Student: Which surface of the target, a DUF4440 domain-containing protein from Pseudomonadota, does this nanobody cover?

The target sequence is: MARQGTERVWARALRDEEKAAIAERCERFVREEFKPRFLPQIRVTEFNYPVDIFGKWRGGQYSFIERFRSGFADNLGEEFDEAFTRLDHREDCLTETRFDVMWRRHTGRWFLLHAALTLEEALERVRTDELLWPIS

The starting binder is: QLQLVESGGGLVQPGGSLRLSCEASGFEFKLHKMGWYRQAPGKQRELVAYIYPLGATDYADSVKGRFTISRDNAKNTVYLQMNSLRPEDTAIYYCAKSQGPFTQGAFPYWGKGTPVTVSS

In silico complex, binder last:
């Protein structure tokens, strides 16, 4: 149990083994859903082109990330990563593991799209809502 | 190779309407976000509107409610319907193809642009 400021607030952070299990599930989703649909093969172009899709934890936030490689002459072969969807763990859900599903707008800012979903509910929204897809 | 060809610009009075078109070729149009940007004299190029492959949209605050972006995936064409035009909408309007993350600046590929002048 944790305390914040002058209020007594009950909060539950994910344990490392819980994060590992969530990451395993999300990586399976990427392998079975995102990669076959959006990156069945790497297509080299003279522009920025996607080369990988993967997920990553930072604290209580799990990001879906797309890796690009440059085909532009000025920086040929340079790679860079951009998160396109993020699952924010809700620490105030003490008996369940739930996430806010975050959309990355064109400004680079994160917008709360769906609140307090289970992992499977969140992944269903990621599967079906184009705002949450790795489209370049 | 990749081409974006804009059309539909012109001179129009304040309060008027224009419809811009952009024909695209050289890539799988239906899989890409498309957008319109504009650049007024002495200003930086700015986002006007985006449209996602299945039709979801996002707009700059300055045009929300007046402009509508749309696409026809069968014709590889993106449109910008501009209503209630104002003198501050005067700019060269550019069709743009998504080339990766928006945090890298503007879309990497631009059309030649189509000029729009709003003046009495």
């Amino acid at each position: 149990m944790a305390r914040q400021g002058t209020e007594r607030v009950w909060a539950r952070a994910l344990r490392d083994e819980e994060k590992a299990a969530i990451a395993e599930r999300c990586e399976r989703f990427v392998r079975e859903e995102f990669k076959p649909r959006f990156l069945p093969q790497i297509r080299v172009t003279e522009f920025n082109y996607p080369v990988d899709i993967f997920g990553k934890w930072r604290g209580g936030q799990y990001s879906f990330i797309e890796r690009f490689r440059s085909g532009f002459a000025d920086n040929l072969g340079e790679e860079f990563d951009e998160a396109f969807t993020r699952l924010d763990h809700r620490e105030d859900c003490l008996t369940e593991t739930r996430f806010d599903v975050m959309w990355r707008r064109h400004t680079g800012r994160w917008f709360l799209l769906h609140a307090a979903l289970t992992l499977e509910e969140a992944l269903e929204r990621v599967r079906t809502d184009e705002l949450l897809w790795p489209i370049s | 190779q990749l081409q974006l060809v804009e059309s539909g610009g012109g001179l129009v009075q304040p309060g008027g309407s224009l419809r811009l078109s952009c024909e695209a070729s050289g890539f799988e149009f239906k899989l890409h976000k498309m957008g319109w940007y504009r650049q007024a004299p002495g200003k930086q190029r700015e986002l006007v509107a985006y449209i996602y492959p299945l039709g979801a949209t996002d707009y700059a605050d300055s045009v929300k409610g007046r402009f509508t972006i749309s696409r026809d995936n069968a014709k590889n064409t993106v449109y910008l319907q501009m209503n209630s035009l104002r003198p501050e909408d005067t700019a060269i309007y550019y069709c743009a193809k998504s080339q990766g993350p928006f945090t890298q600046g503007a879309f990497p590929y631009w059309g030649k642009g189509t000029p729009v002048t709003v003046s009495s």

Tutor: It covers target loops bearing F47, H106 and the stretch from E130 to I135, along with strand residues such as E82, W103 and R105. The binder's CDR2 lies against target W103, R105, H106 and E130, while CDR3 reaches toward F47, F68 and E82. Numbering runs sequentially along each chain, without an antibody scheme. Every structure and binding outcome here is computed rather than measured.

Student: What is the net effect on binding of T103S, in the binder's CDR3?

Tutor: No net effect is predicted, so the starting design remains the current lead. Serine keeps threonine's hydrogen bond to target E82 but no longer packs against it, while binder F102 gains contact with target R104. The methyl group seems dispensable.

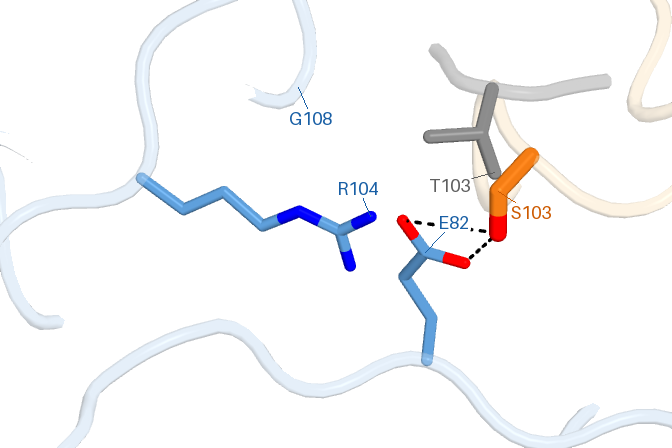
T103S beside target E82, R104 and G108, with the old side chain gray, the new one orange and target residues blue. In every panel, a dashed line is a polar contact in that particular model; the text goes by what most predictions agree on, which may be fewer bonds.

Student: Should H32N, in CDR1, be avoided?

Tutor: Not necessarily; it is predicted to be neutral, and is not kept. Histidine only grazes target S136 and asparagine makes no lasting contact, so there is apparently little to lose.

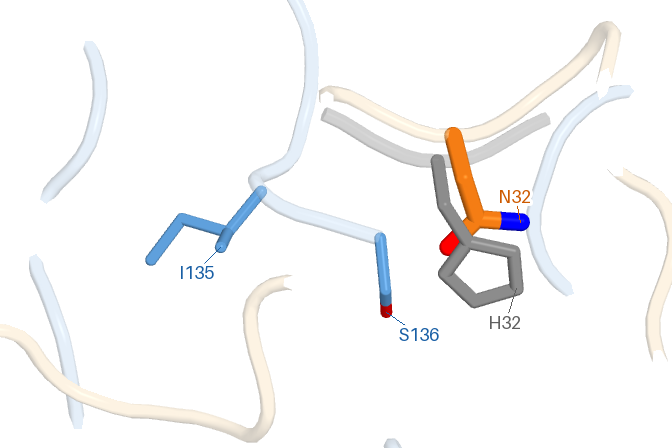
H32N near target I135 and S136.

Student: Does L54H, in CDR2, reduce the binder's hold on the target?

Tutor: Yes, the predicted hold is greatly reduced. Leucine rests against target E130 and W133, with a backbone hydrogen bond to E130, whereas the mutant cannot be placed reliably. A flat, more polar ring probably suits that surface less well than an aliphatic side chain.

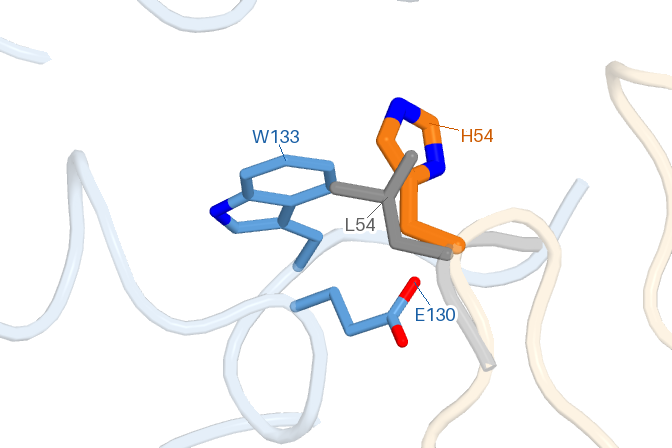
L54H with target E130 and W133.

Student: What is the net effect of D58K, also in CDR2?

Tutor: A large net loss in predicted binding. Aspartate forms a salt bridge with target R105, hydrogen-bonds to H106 and touches W103. With lysine, no dependable binding mode emerges, plausibly because a positive charge now faces the arginine.

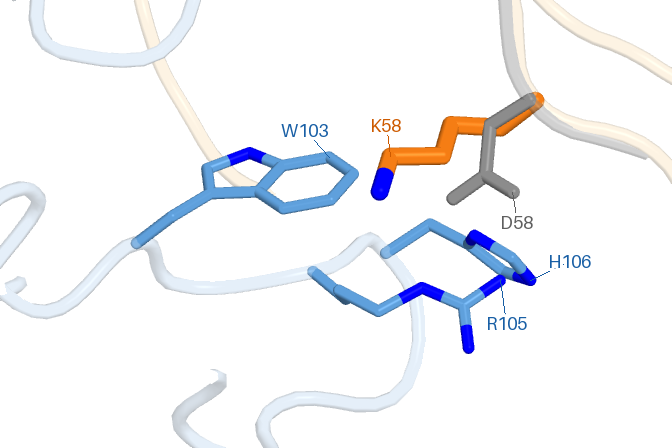
D58K laid onto the earlier pose, with target W103, R105 and H106.

Student: Should G55S, in the same loop, be avoided?

Tutor: Not necessarily; modelled binding is about the same, and the current lead stays. The hydrogen bond to target E130 involves the backbone and survives, so there appears to be room for a small side chain.

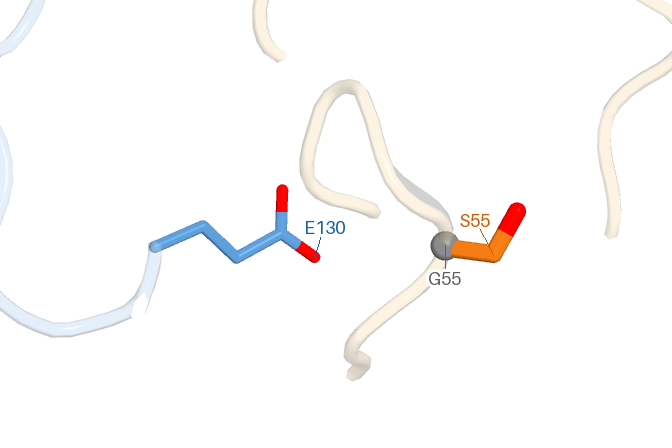
G55S beside target E130.

Student: Do L31F, L54Y and A56M together loosen the hold?

Tutor: Yes, the predicted hold is far weaker. In CDR1, L31 only brushes target S136, but binder L54 and A56 both nestle against target E130 and make backbone hydrogen bonds to it. The mutant has no convincing placement. Crowding in CDR2 is a reasonable guess, though no substitution is isolated.

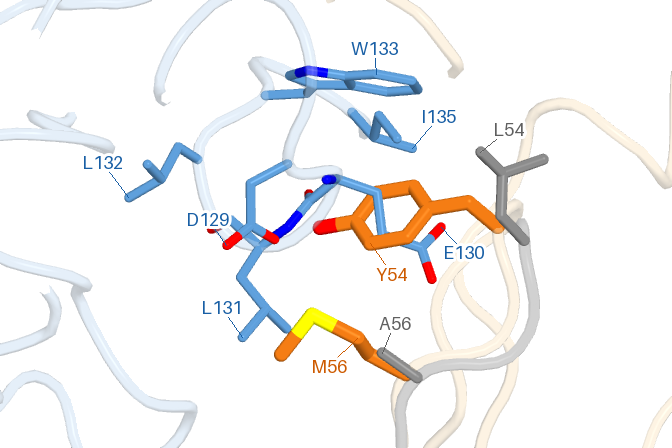
L54Y and A56M laid onto the earlier pose, with target D129 through W133 and I135.

Student: What does H32S do to binding overall?

Tutor: It gives a predicted net gain, and this mutant becomes the current lead. Serine, like histidine, merely skims target S136, so the contacts do not explain the improvement. Since asparagine is neutral here, simply removing the ring seems insufficient.

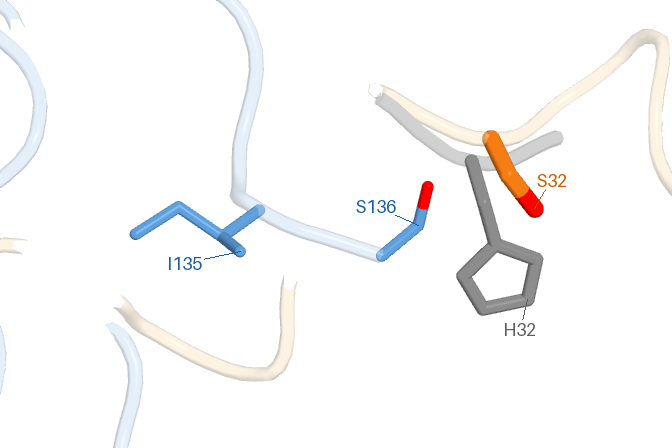
H32S near target I135 and S136.

Student: Should the combination of Y52E, Q99L and F102L be avoided?

Tutor: Yes, predicted binding drops sharply. In CDR2, Y52 hydrogen-bonds to target W103 and lies against E130 and L131. In CDR3, Q99 touches target F47, and F102 touches target H106. The mutant finds no reliable fit. A carboxylate beside target E130 could be repelled, but the three effects cannot be separated.

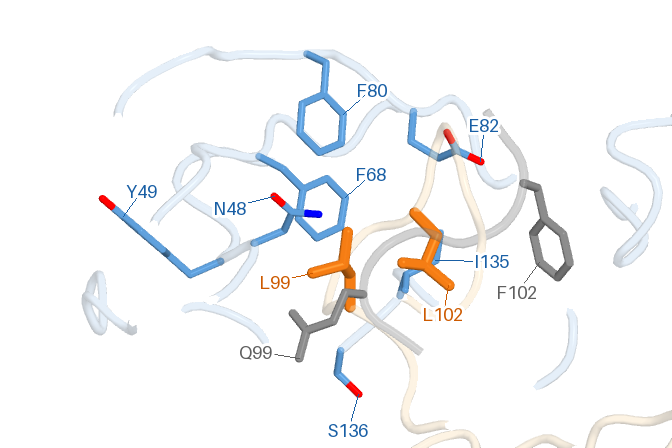
Q99L and F102L laid onto the earlier pose, with target residues including N48, F68, E82 and I135.

Student: Does Y52H alone reduce the hold?

Tutor: Yes, the modelled hold is much reduced, with no trustworthy arrangement of the complex. Histidine is aromatic but shorter, and probably cannot both reach target W103 and cover E130 and L131 as tyrosine does.

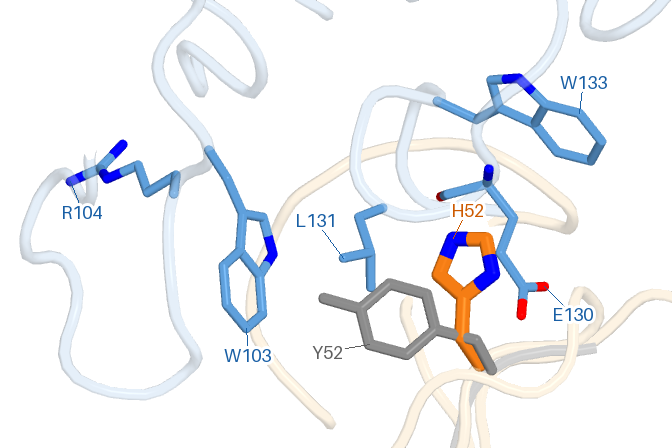
Y52H laid onto the earlier pose, with target W103, R104, E130, L131 and W133.

Student: What is the net effect of K33I, Y59W and S98D, one in each CDR?

Tutor: A net loss in predicted binding. Binder Y59 has a backbone hydrogen bond to target H106, whereas tryptophan only brushes R105 and H106. Binder positions 33 and 98 touch the target's C-terminal end lightly before and after. The missing bond may matter, though any of the three could contribute.

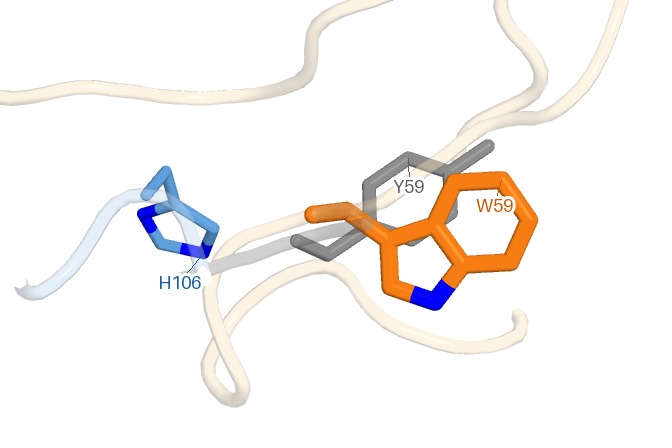
Y59W beside target H106.

Student: Should T103S be avoided now that the binder carries S32?

Tutor: Not necessarily; it is again neutral in the prediction and is not adopted. Serine retains the hydrogen bond to target E82, and both it and binder F102 add backbone hydrogen bonds to that residue, without evident benefit.

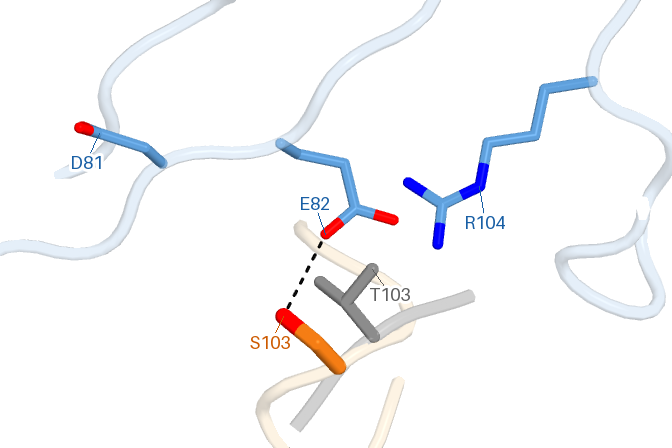
T103S with target D81, E82 and R104.

Student: Do L54Y, G55R and Y59S weaken the hold?

Tutor: Yes, the expected hold is far weaker. In the current lead, positions 54 and 55 make backbone hydrogen bonds to target E130, and position 59 makes one to target H106. The mutant cannot be positioned with confidence. Every mutant with a ring replacing L54 has fared badly, suggesting a tight fit, although the accompanying substitutions may also hurt.

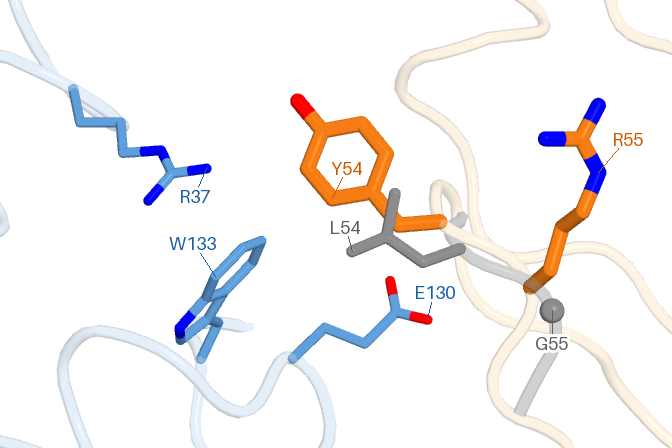
L54Y and G55R with target R37, E130 and W133.

Student: What is the net result of A56V, A106R and F107S?

Tutor: No net effect is predicted, so none is kept. Valine preserves alanine's contacts with target E130 and L131. In CDR3, position 106 trades packing against target F80 for contact with F72, a salt bridge to D74 and a hydrogen bond to N75. However, binder position 107 loses its faint contact with target N48, and binder T103 its bond to target E82. Gains and losses may cancel.

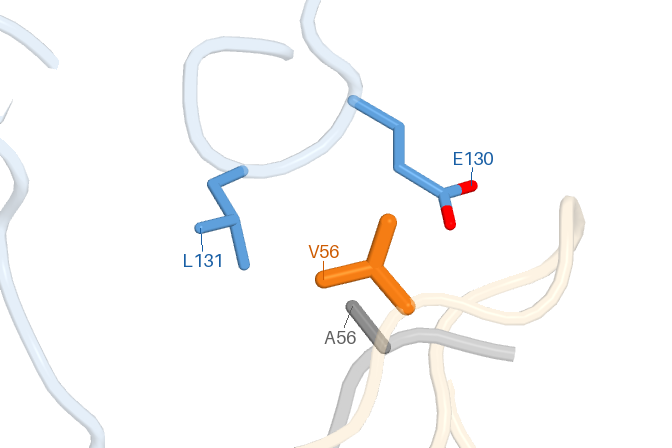
A56V against target E130 and L131.

Student: Should K33H, in CDR1, be avoided?

Tutor: Not necessarily; computed binding is similar, and lysine stays. Lysine grazes target W133, P134 and I135, while histidine settles against I135. Binder T103 also gains a backbone hydrogen bond to target E82, but neither change brings a clear advantage.

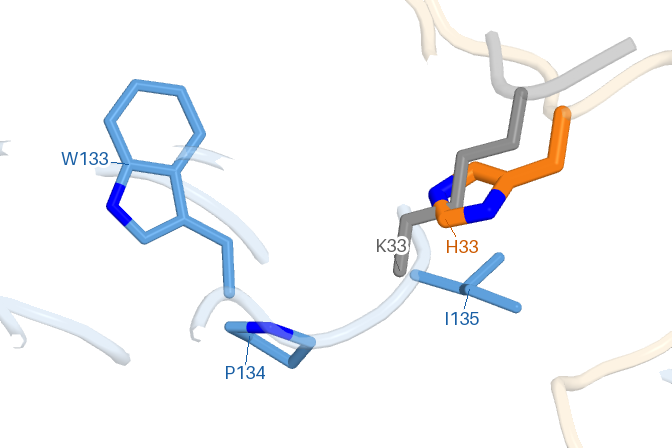
K33H near target W133, P134 and I135.

Student: Does T103D reduce the hold?

Tutor: No, the predicted hold becomes firmer, and this mutant is now the current lead. Aspartate gives up the hydrogen bond to target E82 and only brushes H106. Binder F102 gains contact with target G108, while binder D58 stops packing against target H106. These contacts do not readily explain the gain, though a negative charge, which threonine and serine lack, may suit nearby target R104.

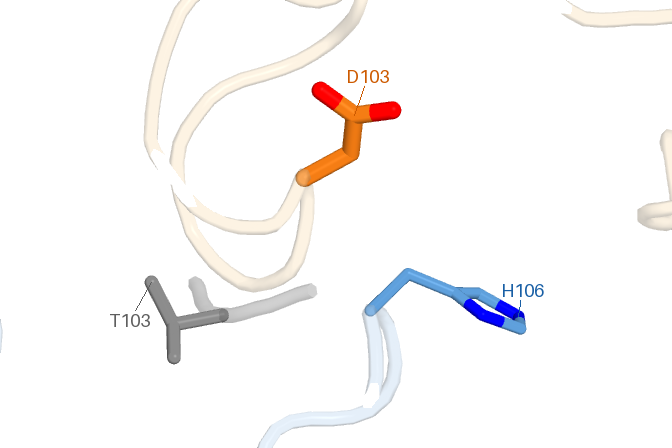
T103D beside target H106, with the old binder laid onto the new pose.

Student: What is the net effect of P53H in CDR2 with G100L and F102M in CDR3?

Tutor: A net loss is predicted. The binder shifts, its L100 reaching target F68, F80, E82 and I135, where glycine made little contact. Binder position 53 exchanges target I135 for W133 and a backbone hydrogen bond to E130. But methionine keeps none of phenylalanine's packing against target E82, R104, H106 and G108, and binder Y52, A56 and P101 also shed contacts. Those losses may outweigh the gains.

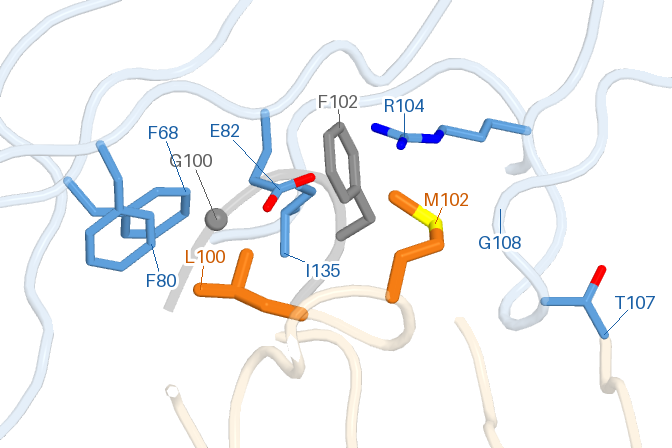
F102M and G100L with target residues including F68, E82, R104 and G108, the old binder laid onto the new pose.

Student: Should K33R, Q99L and P101F together be avoided?

Tutor: No, they boost predicted binding and are carried forward. The binder shifts, and where its P101 touched target F68 and E82, phenylalanine spreads across E82, F84, R104, R105, H106, G108 and I135. Binder position 99 loses a backbone hydrogen bond to target N48, but leucine lies against both F47 and F72, a natural hydrophobic match. Binder position 33 trades a backbone bond with target S136 for a hydrogen bond to W133's backbone and contact with I135. Elsewhere, binder L31 meets target F38 and binder K97 bonds to target S136, while binder Y52, P53 and A56 lose some packing. The credit belongs to the substitutions jointly.

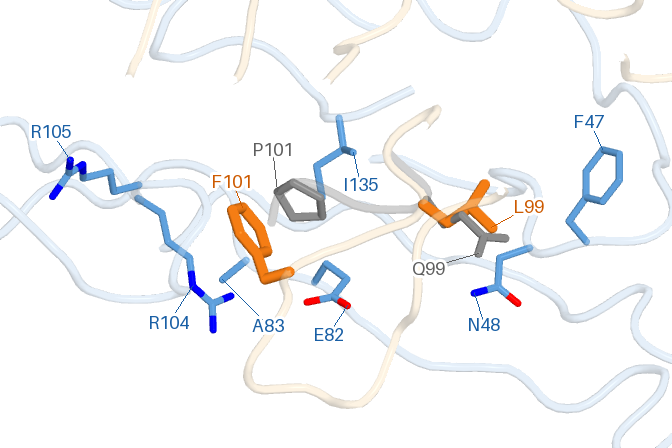
P101F and Q99L with target residues including F47, E82, R104 and I135, the old binder laid onto the new pose.

Student: Which design is best overall?

Tutor: That last mutant, carrying H32S, K33R, Q99L, P101F and T103D. It is predicted to bind far better than the start, with a confidently modelled interface that includes salt bridges from binder D103 to target R104 and from binder E28 to target R43.

Its sequence is: QLQLVESGGGLVQPGGSLRLSCEASGFEFKLSRMGWYRQAPGKQRELVAYIYPLGATDYADSVKGRFTISRDNAKNTVYLQMNSLRPEDTAIYYCAKSLGFFDQGAFPYWGKGTPVTVSS

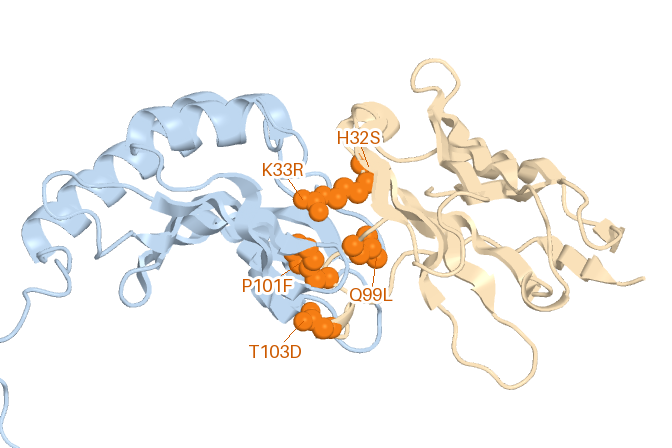
The whole final complex, with the target pale blue, the binder pale orange and side chains that differ from the start as orange spheres.

Student: What does this target want from a binder?

Tutor: The predictions favor preserving CDR2: tyrosine at 52 for target W103, leucine at 54 against target E130 and W133, and aspartate at 58 for target R105 and H106. Small residues at binder positions 55 and 56 maintain the backbone bonds to target E130.

They also favor serine at binder position 32, aspartate at 103 near target R104 and, as a set, arginine at 33 for the backbone of target W133, leucine at 99 against target F47 and F72, and phenylalanine at 101 on the patch around target F84 and R104.

They disfavor lysine at binder position 58, histidine at 52 and rings at 54, and suggest caution with added contacts that come at the expense of existing ones.